Scientist: What surface of the target does this antibody Fv cover?

Colleague: A mostly helical face of a Pseudomonas EthD family reductase, plus an adjoining strand. Every structure and binding outcome here is computed rather than measured.

Scientist: The target sequence is: MYQIIVLYGVPTDSEAFDQYYKDVHIPLVQKMPHLKSFSVSEGPITIIGGGGPYYRIALLGYEDLKSLEDSQYSSEGMKASMDAANFATGGMTALVMEVKDSLQ

The starting Fv is: VH: EVQLVESGAEVKKPGSSVKVSCKASGDTSEHKYISWVRQAPGQGLEWMGGIIINLDLANYAQKFQGRVTITADESTSTAYMELSSLRSEDTAVYYCARAELKKKPYGRFWFVMDVWGQGTTVTVSS VL: QSALTQPASVSGSLGQSVTISCTGSSSDIGSNQYFSWYQQHPGKAPNLMIYDTNRASGVSNRFSGSKSGNTASLTISGLQAEDEADYYCSSVSNTELYVFGGGTKLTVL

Here is the predicted structure of the unmutated complex.
Amino acid sequence: MYQIIVLYGVPTDSEAFDQYYKDVHIPLVQKMPHLKSFSVSEGPITIIGGGGPYYRIALLGYEDLKSLEDSQYSSEGMKASMDAANFATGGMTALVMEVKDSLQ
Amino acid sequence: EVQLVESGAEVKKPGSSVKVSCKASGDTSEHKYISWVRQAPGQGLEWMGGIIINLDLANYAQKFQGRVTITADESTSTAYMELSSLRSEDTAVYYCARAELKKKPYGRFWFVMDVWGQGTTVTVSS
Amino acid sequence: QSALTQPASVSGSLGQSVTISCTGSSSDIGSNQYFSWYQQHPGKAPNLMIYDTNRASGVSNRFSGSKSGNTASLTISGLQAEDEADYYCSSVSNTELYVFGGGTKLTVL
């Protein structure tokens, strides 16, 4: 299983970020093909140690690397990725990784 | 072969707006991304934003958000950049450029400006 | 302040080699970002020369691009008079889809 994790820094205008993210950005992400899961942080993010501050975190899950790439290179994927420039005034970091269940 | 033709030079007063057009011909790519870059006299290149014409998806540099509007007409393969509330420091050459998609592993991509218009000189003076 | 730092000018003699650097700020430019290089002669539109480490179509093999960490380099070998121009690097920052360096004026002596 593969994931993209998107970390947003503190924006210059939090209310503008929240309104745009909800009304424009989330709908764009929801149209992306091959998504297995899409989760977004709600409310303040508590840092236990190191790093930050972060304002918003999104998690996009895919079955495999091929699905992730097909999604990201699609028209819908490019729209969503490039749309970040329209609201992410505090910057963003995107991470791609393979994930496996380590509790078993 | 892709060619870009921009509209002619403009002389504007402070506080007004300017709208520059960029007509793309010969571009058969799935994502016809047109980017806008300006250059003030004796200064460097400054990215303003861009649009994927056939998807009507516009993106803006933070410096210009609220003052620039980028639109497109897919039927004519033409992009438009409108800059409002003009000031003397907006005097520049305004380029459009076609951006070519480049892909890398792990879902990464970027656009590079591989074809440029001739530039449109905009002069803002009292 | 640009996220990309270039020297304001470099010079080299005809037939020699010159290298132009472009360094990304570590706070704004990720270590896996890709750099491009543009050449601009006076009064002309820019031209794409290098994307990542690849030459654009029609660009002489005298031009080469490389990178190490947050620093990209454009090397021009066998300098010719027509190489005298401004050179801009570009990349993606954490806040912008495109950023340009401040430009480097190359003088051929």
């Amino acid at each position: 299983m593969y994931q993209i994790i998107v970390l947003y820094g503190v924006p210059t205008d939090s209310e503008a970020f929240d309104q745009y993210y909800k009304d424009v950005h989330i709908p764009l992400v929801q149209k992306m093909p091959h998504l297995k899961s899409f989760s977004v942080s709600e409310g303040p993010i508590t840092i236990i140690g190191g790093g930050g501050p972060y304002y918003r975190i999104a998690l996009l899950g895919y079955e495999d690397l091929k699905s992730l790439e097909d999604s990201q290179y699609s028209s819908e994927g490019m729209k969503a990725s490039m749309d970040a420039a329209n609201f992410a005034t505090g910057g963003m970091t995107a991470l791609v990784m393979e994930v496996k269940d380590s509790l078993q | 072969e892709v060619q870009l033709v921009e509209s002619g030079a403009e002389v504007k007063k402070p506080g007004s707006s300017v709208k520059v057009s960029c007509k793309a011909s010969g571009d058969t790519s799935e994502h016809k991304y047109i980017s806008w870059v300006r250059q003030a006299p004796g200064q460097g290149l400054e990215w303003m934003g861009g649009i994927i014409i056939n998807l009507d998806l516009a993106n803006y540099a933070q410096k210009f958000q609220g003052r620039v509007t980028i639109t497109a007409d897919e039927s004519t393969s033409t992009a438009y950049m409108e800059l409002s509330s003009l000031r003397s420091e907006d005097t520049a050459v305004y380029y459009c450029a076609r951006a070519e998609l480049k892909k890398k592993p792990y879902g990464r991509f970027w656009f590079v400006m591989d074809v440029w218009g001739q530039g449109t000189t905009v002069t803002v003076s009292s | 302040q640009s996220a990309l730092t270039q020297p304001a000018s470099v010079s080299g003699s005809l037939g020699q080699s010159v290298t132009i650097s472009c360094t990304g700020s570590s706070s704004d430019i990720g270590s896996n970002q890709y750099f491009s290089w543009y050449q601009q002669h006076p009064g002309k539109a820019p031209n794409l020369m290098i994307y990542d480490t690849n030459r654009a179509s029609g660009v002489s093999n005298r031009f080469s691009g490389s990178k190490s960490g947050n620093t990209a380099s454009l090397t021009i070998s066998g300098l010719q008079a027509e190489d005298e121009a401004d050179y801009y690097c570009s990349s993606v920052s954490n806040t912008e889809l495109y950023v340009f360096g401040g430009g480097t004026k190359l003088t051929v002596l």

Numbering runs sequentially along each chain, not by an antibody scheme. Binder residues carry VH or VL; the others are the target's. Is VH Gly107Ser with VL Asn94Gln likely to harm binding?

Colleague: Yes, likely harmful. VL Gln94 adds a hydrogen bond to Thr93, but the VH CDR3 loop loses backbone hydrogen bonds to Tyr73 and Glu69, which may outweigh it. The start remains the reference, the best design so far, on which the next step builds.

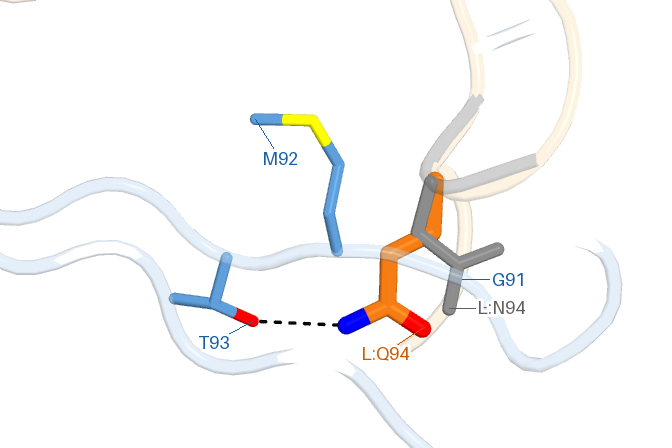
VL Asn94Gln beside Gly91, Met92 and Thr93, with the old side chain gray, the new one orange and target residues blue. The close-ups each come from a single predicted structure, whose polar contacts are dashed; a bond that most other predictions lack is treated as absent in the text.

Scientist: How would you rate VH Ile52Val, Leu55Ile, Leu57Val and Gly107Ala for predicted affinity?

Colleague: Negative, most likely. The three conservative substitutions keep their partners, while VH Ala107 trades the Tyr73 hydrogen bond for contact with Gln72. Met82 also loses a bond from VH Asn59 and packing from VH Phe109, so the cause is uncertain.

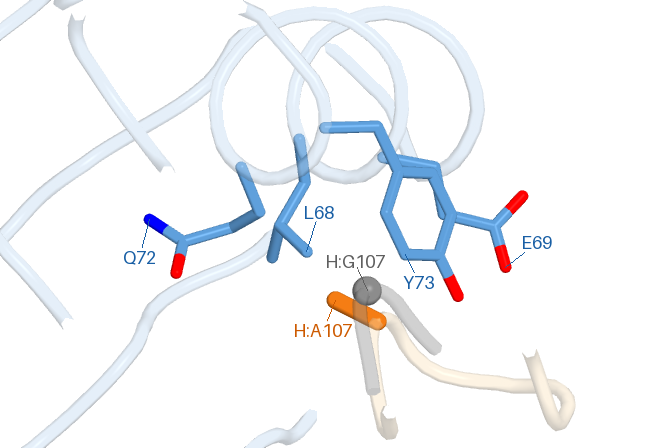
VH Gly107Ala near Glu69, Gln72 and Tyr73.

Scientist: Would a variant with VH Asn59Val, Gly107Thr and Phe109Leu plus VL Asn94Leu beat the reference?

Colleague: Probably not; they are predicted to be even. VH Thr107 lets go of Tyr73 and VH Leu109 of Ser81, while VH Val59 exchanges a hydrogen bond for packing against Asn86. VL Leu94 retains the backbone pairing with Met92, which needs no particular side chain.

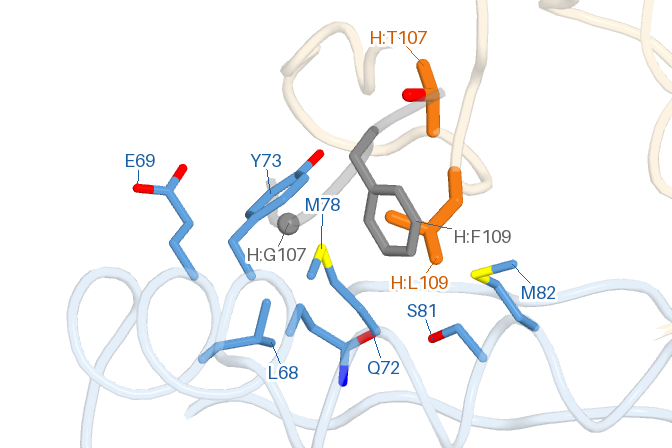
VH Phe109Leu and Gly107Thr with Tyr73, Met78, Ser81 and Met82.

Scientist: How do VH Tyr33Leu, Leu55Tyr, Leu57Asn and Phe109His affect the favourability of binding?

Colleague: It is about unchanged in the predictions. VH Leu33 and VH Asn57 keep the old contacts, and VH Tyr55 adds Lys79. VH His109 leaves Ser81 and Met82 for Tyr73 and a hydrogen bond to the Gln72 backbone, perhaps an even exchange.

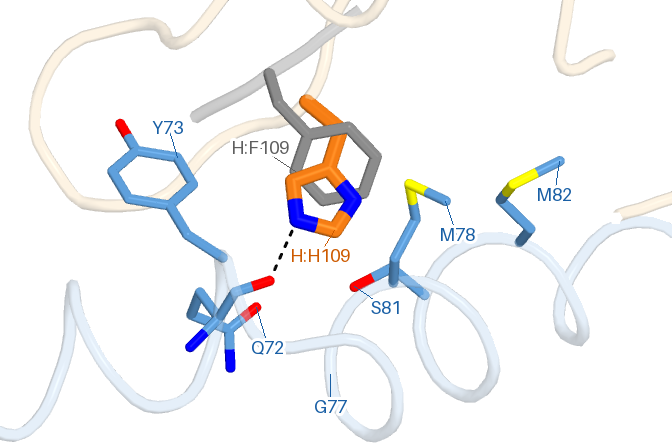
VH Phe109His among Gln72, Tyr73, Met78 and Met82.

Scientist: Is VH Glu30Lys with VL Leu97Trp likely to be harmful?

Colleague: No, a large benefit is predicted, and this becomes the reference. VH residue 30 only grazes Ser75 either way. VL Trp97 gives up Ala85 but stays against Met82 and hydrogen-bonds to its backbone, which a leucine side chain cannot do. VH Leu57 also reaches Met82 as VH Tyr33 and VH Asn59 leave it. The tryptophan looks the likelier contributor, though it is not tested alone.

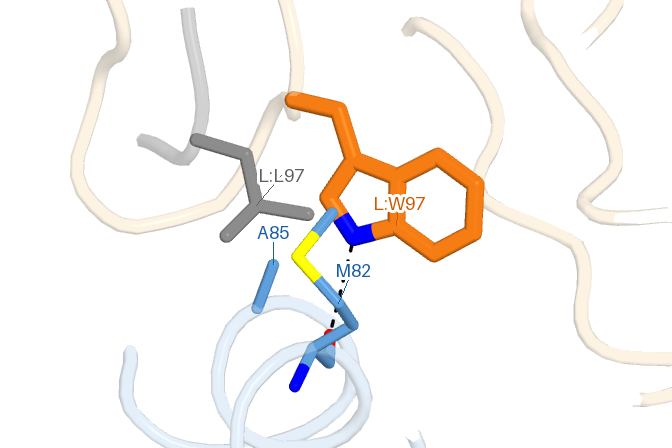
VL Leu97Trp beside Met82 and Ala85.

Scientist: Is VH Lys102Ile with VL Glu96Phe positive, negative or null for modelled affinity?

Colleague: Null, most likely, so neither is kept. VH residue 102 has no lasting contact in either form. VL Phe96 lies against Ser81 and Met82, where glutamate only brushes Ala85, but losses elsewhere at Met78, Asn86 and Gly91 may offset that.

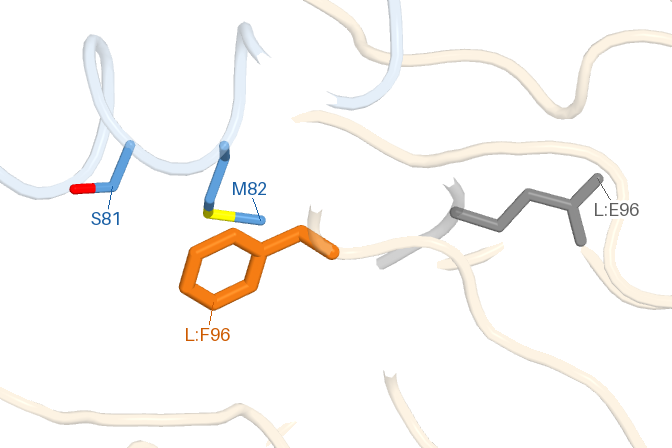
VL Glu96Phe by Ser81 and Met82, with the old binder laid onto the new pose.

Scientist: Suppose VH Lys30Glu and Trp110Tyr were built with VL Glu96Phe and Trp97Leu. Is that variant predicted to beat the reference?

Colleague: Most likely, yes, and it becomes the reference, undoing both substitutions from the fifth step. The pose shifts: VL Leu97 loses the hold on Met82, while VL Phe96 covers Ser81 and Met82. VH Tyr106 gains a backbone bond to Glu69, and VL Asn94 engages Met92 more fully. Neither VH substitution touches the target steadily. An aromatic ring suits methionine's flexible, nonpolar side chain, but given the previous step, any benefit from VL Phe96 seems to depend on its surroundings.

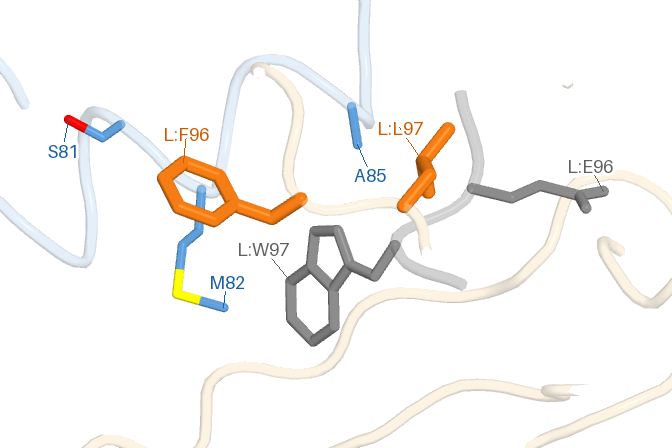
VL Trp97Leu and Glu96Phe with Ser81, Met82 and Ala85.

Scientist: What happens to the favourability of binding with VH Gly107Gln and VL Phe96Arg?

Colleague: It is predicted to fall sharply. Neither new residue holds the target, so the glycine's bond to Tyr73 and the ring's contacts with Ser81 and Met82 both vanish, and the pose moves. A charged arginine is plausibly a poor partner for methionine, but either substitution could contribute.

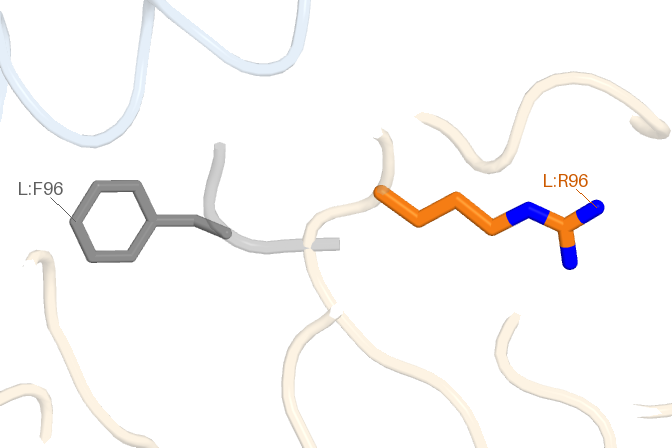
VL Phe96Arg, with the old binder laid onto the new pose and no target residue close enough to draw.

Scientist: Are VH His31Asn, Lys104Pro and Pro105Leu with VL Thr95Gly likely to hurt binding?

Colleague: Yes, severe harm is expected. VH Asn31 loses Ser75, and VL Gly95 has no side chain to rest on Ala84 and Ala85. The backbone bonds from VH residues 104 and 107 to Tyr73 both disappear. Proline restricts the backbone and lacks an amide hydrogen, so moving it may distort this loop.

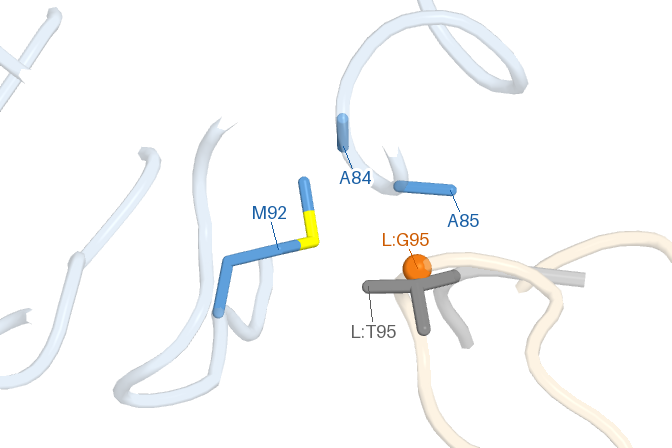
VL Thr95Gly near Ala84, Ala85 and Met92.

Scientist: Rate VH Arg108Phe with VL Asn94Trp for expected affinity.

Colleague: Negative, most likely. Asparagine packs against Met92 and bonds to its backbone, whereas the bulky VL Trp94 only skims it. VH residue 108 stays at the fringe of Tyr73, and VH Phe111 loses Met82.

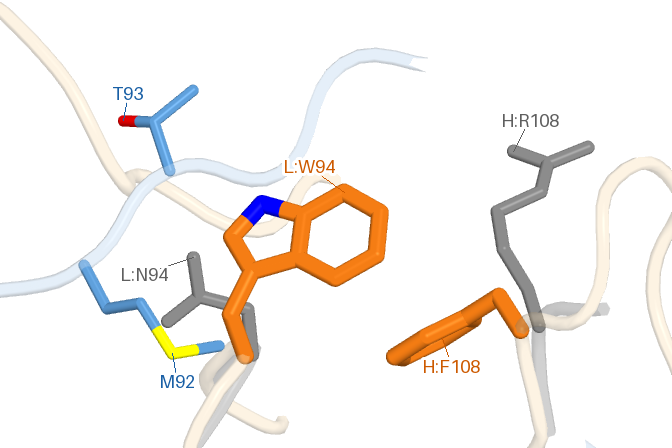
VL Asn94Trp and VH Arg108Phe, shown with Met92 and Thr93.

Scientist: Would VH Pro105Leu and Arg108Phe with VL Asn32Glu and Asn94Ser outdo the reference?

Colleague: Probably not; it is predicted to fall short. VL Ser94 preserves the Met92 interactions and the other contacts are unchanged, so they don't explain the decline. VH Arg108Phe, shared with the previous step, is one suspect.

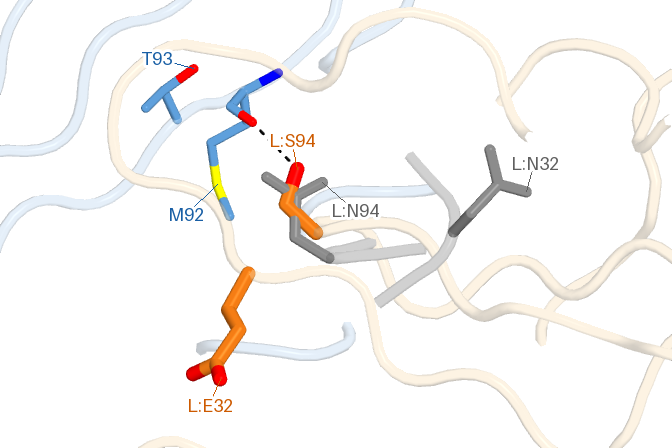
VL Asn94Ser and Asn32Glu, shown with Met92 and Thr93.

Scientist: How does binding respond to VH Leu57Gln and Phe109His?

Colleague: Its computed favourability goes down. VH Gln57 keeps Lys79 and Met82, but the smaller, more polar VH His109 holds only Met78, dropping Ser81 and Met82. This time there is no Gln72 bond that might compensate, and VH Gly107 loses its bond to Tyr73.

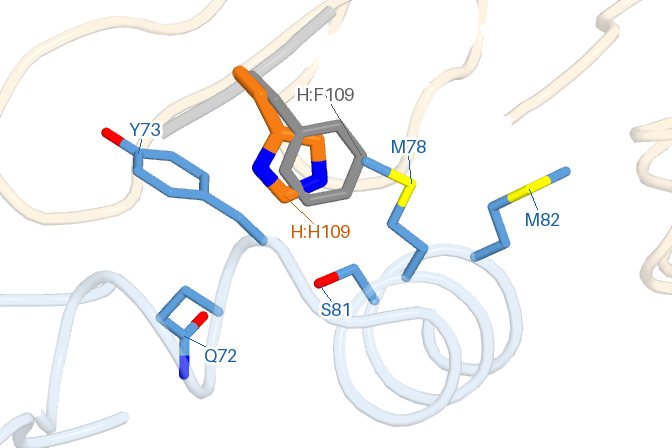
VH Phe109His with Gln72, Tyr73, Met78, Ser81 and Met82.

Scientist: Is harm likely from VH His31Phe and Ile52Leu with VL Asn94Ile and Thr95Ser?

Colleague: No, they are likely neutral. VH Phe31 keeps Ser75 and Met78, while VH Leu52 eases off Met82. VL Ile94 loses the Met92 hydrogen bond but reaches Ala94, and VL Ser95 pairs its backbone with that of Ala85. Gains and losses seem to balance.

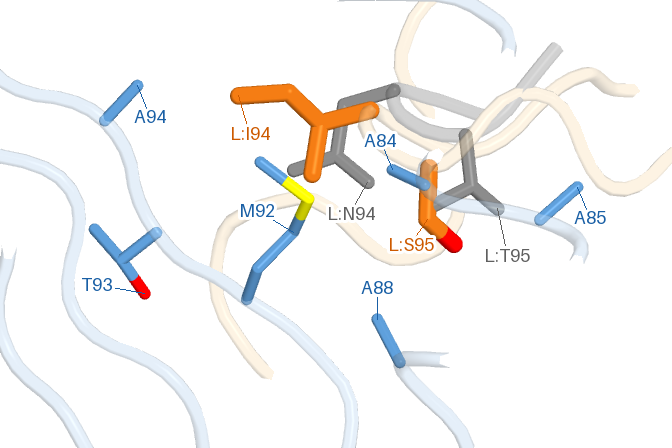
VL Thr95Ser and Asn94Ile among Ala84, Ala85, Met92 and Ala94.

Scientist: Positive, negative or null for VH His31Tyr and Lys104Glu?

Colleague: Null, most likely. VH Tyr31 adds hydrogen bonds to the Tyr73 and Ser75 backbones, while VH Phe111 loses Met82. VH Glu104 still bonds to Tyr73, presumably because a main-chain bond can survive reversing the side chain's charge.

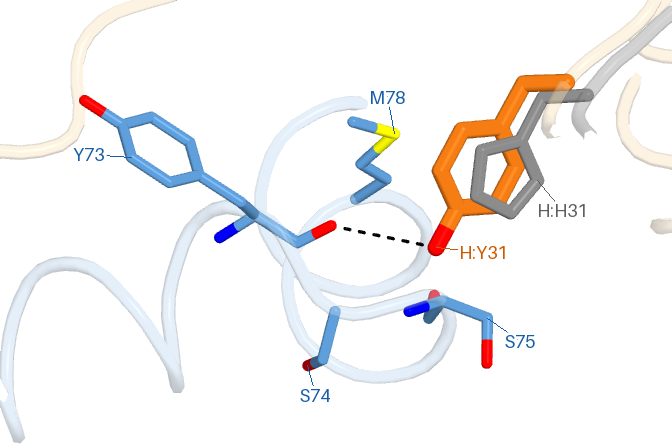
VH His31Tyr beside Tyr73, Ser75 and Met78.

Scientist: If VH Leu101Val with VL Asn94Lys were built, would it beat the reference?

Colleague: Probably not; the predictions put them level. VH Val101 still meets Met78. VL Lys94 loses the bond and close packing with Met92, which suggests those contacts are dispensable here.

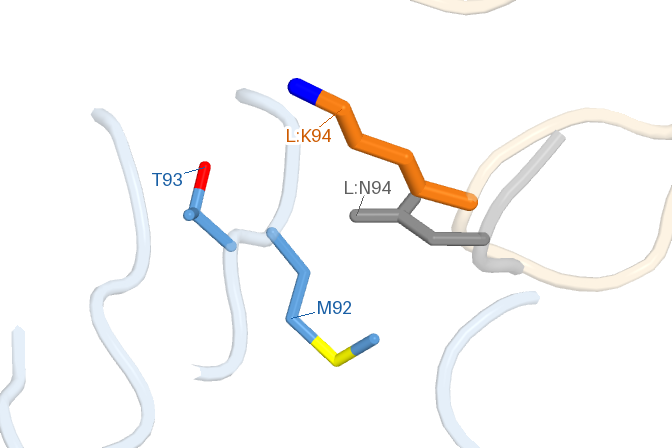
VL Asn94Lys near Met92 and Thr93.

Scientist: How is the favourability of binding affected by VH Asn59Val, Lys103Trp, Arg108Glu and Phe109Leu?

Colleague: It drops steeply in the model. VH Val59 gains Ala85 and Asn86, VH Trp103 stays on Tyr73, and VH Glu108 remains peripheral. But VH Leu109 scarcely reaches Met78, where phenylalanine spans Met78, Ser81 and Met82, and VH Gly107 loses its Tyr73 bond. VH Asn59Val and Phe109Leu appear in an earlier neutral step, so the other substitutions or the changed reference probably matter.

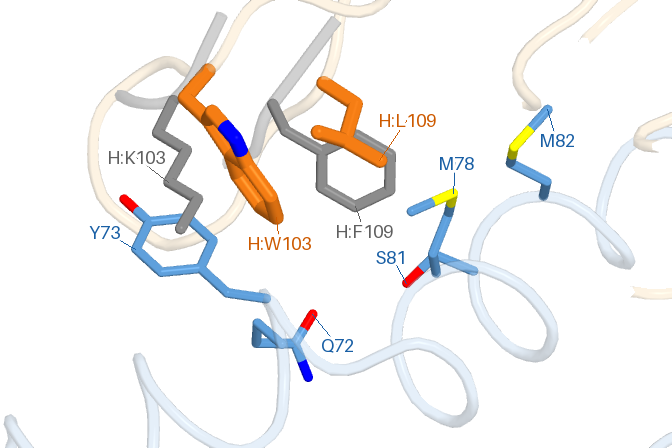
VH Phe109Leu and Lys103Trp with Tyr73, Met78, Ser81 and Met82.

Scientist: Which design ranks best overall?

Colleague: The one from the seventh step, which differs from the start only by VH Trp110Tyr and VL Glu96Phe. It is predicted to bind far better than the start, with a confidently modelled interface.

Its sequence is: VH: EVQLVESGAEVKKPGSSVKVSCKASGDTSEHKYISWVRQAPGQGLEWMGGIIINLDLANYAQKFQGRVTITADESTSTAYMELSSLRSEDTAVYYCARAELKKKPYGRFYFVMDVWGQGTTVTVSS VL: QSALTQPASVSGSLGQSVTISCTGSSSDIGSNQYFSWYQQHPGKAPNLMIYDTNRASGVSNRFSGSKSGNTASLTISGLQAEDEADYYCSSVSNTFLYVFGGGTKLTVL

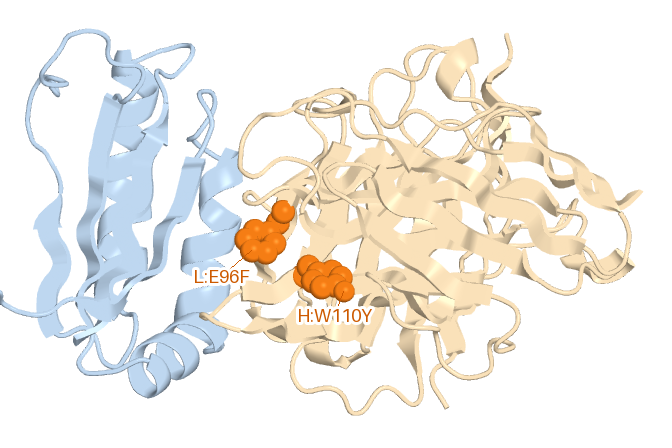
The final complex, with the target pale blue, the binder pale orange, and VH Trp110Tyr and VL Glu96Phe as orange spheres.

Scientist: So what does this target want from a binder?

Colleague: The predictions favour nonpolar cover over Met78 and Met82: aromatic rings at VH 109 and VL 96, supported by VH Tyr33, Ile52, Leu57, Leu101 and Phe111. VL Phe96 does best alongside VL Leu97 and VH Tyr110. They also favour a VH CDR3 backbone that bonds to Tyr73 and Glu69, with glycine the safest choice at VH 107, and a small side chain such as threonine or serine at VL 95, beside Ala84 and Ala85.

VH 31 accepts other aromatics and VL 94 several kinds of side chain, without predicted gain. The things to avoid, judging only from combined substitutions, are arginine at VL 96, glycine at VL 95, moving the proline from VH 105 to VH 104, replacing VH Arg108, and shrinking VH Phe109 in the final design.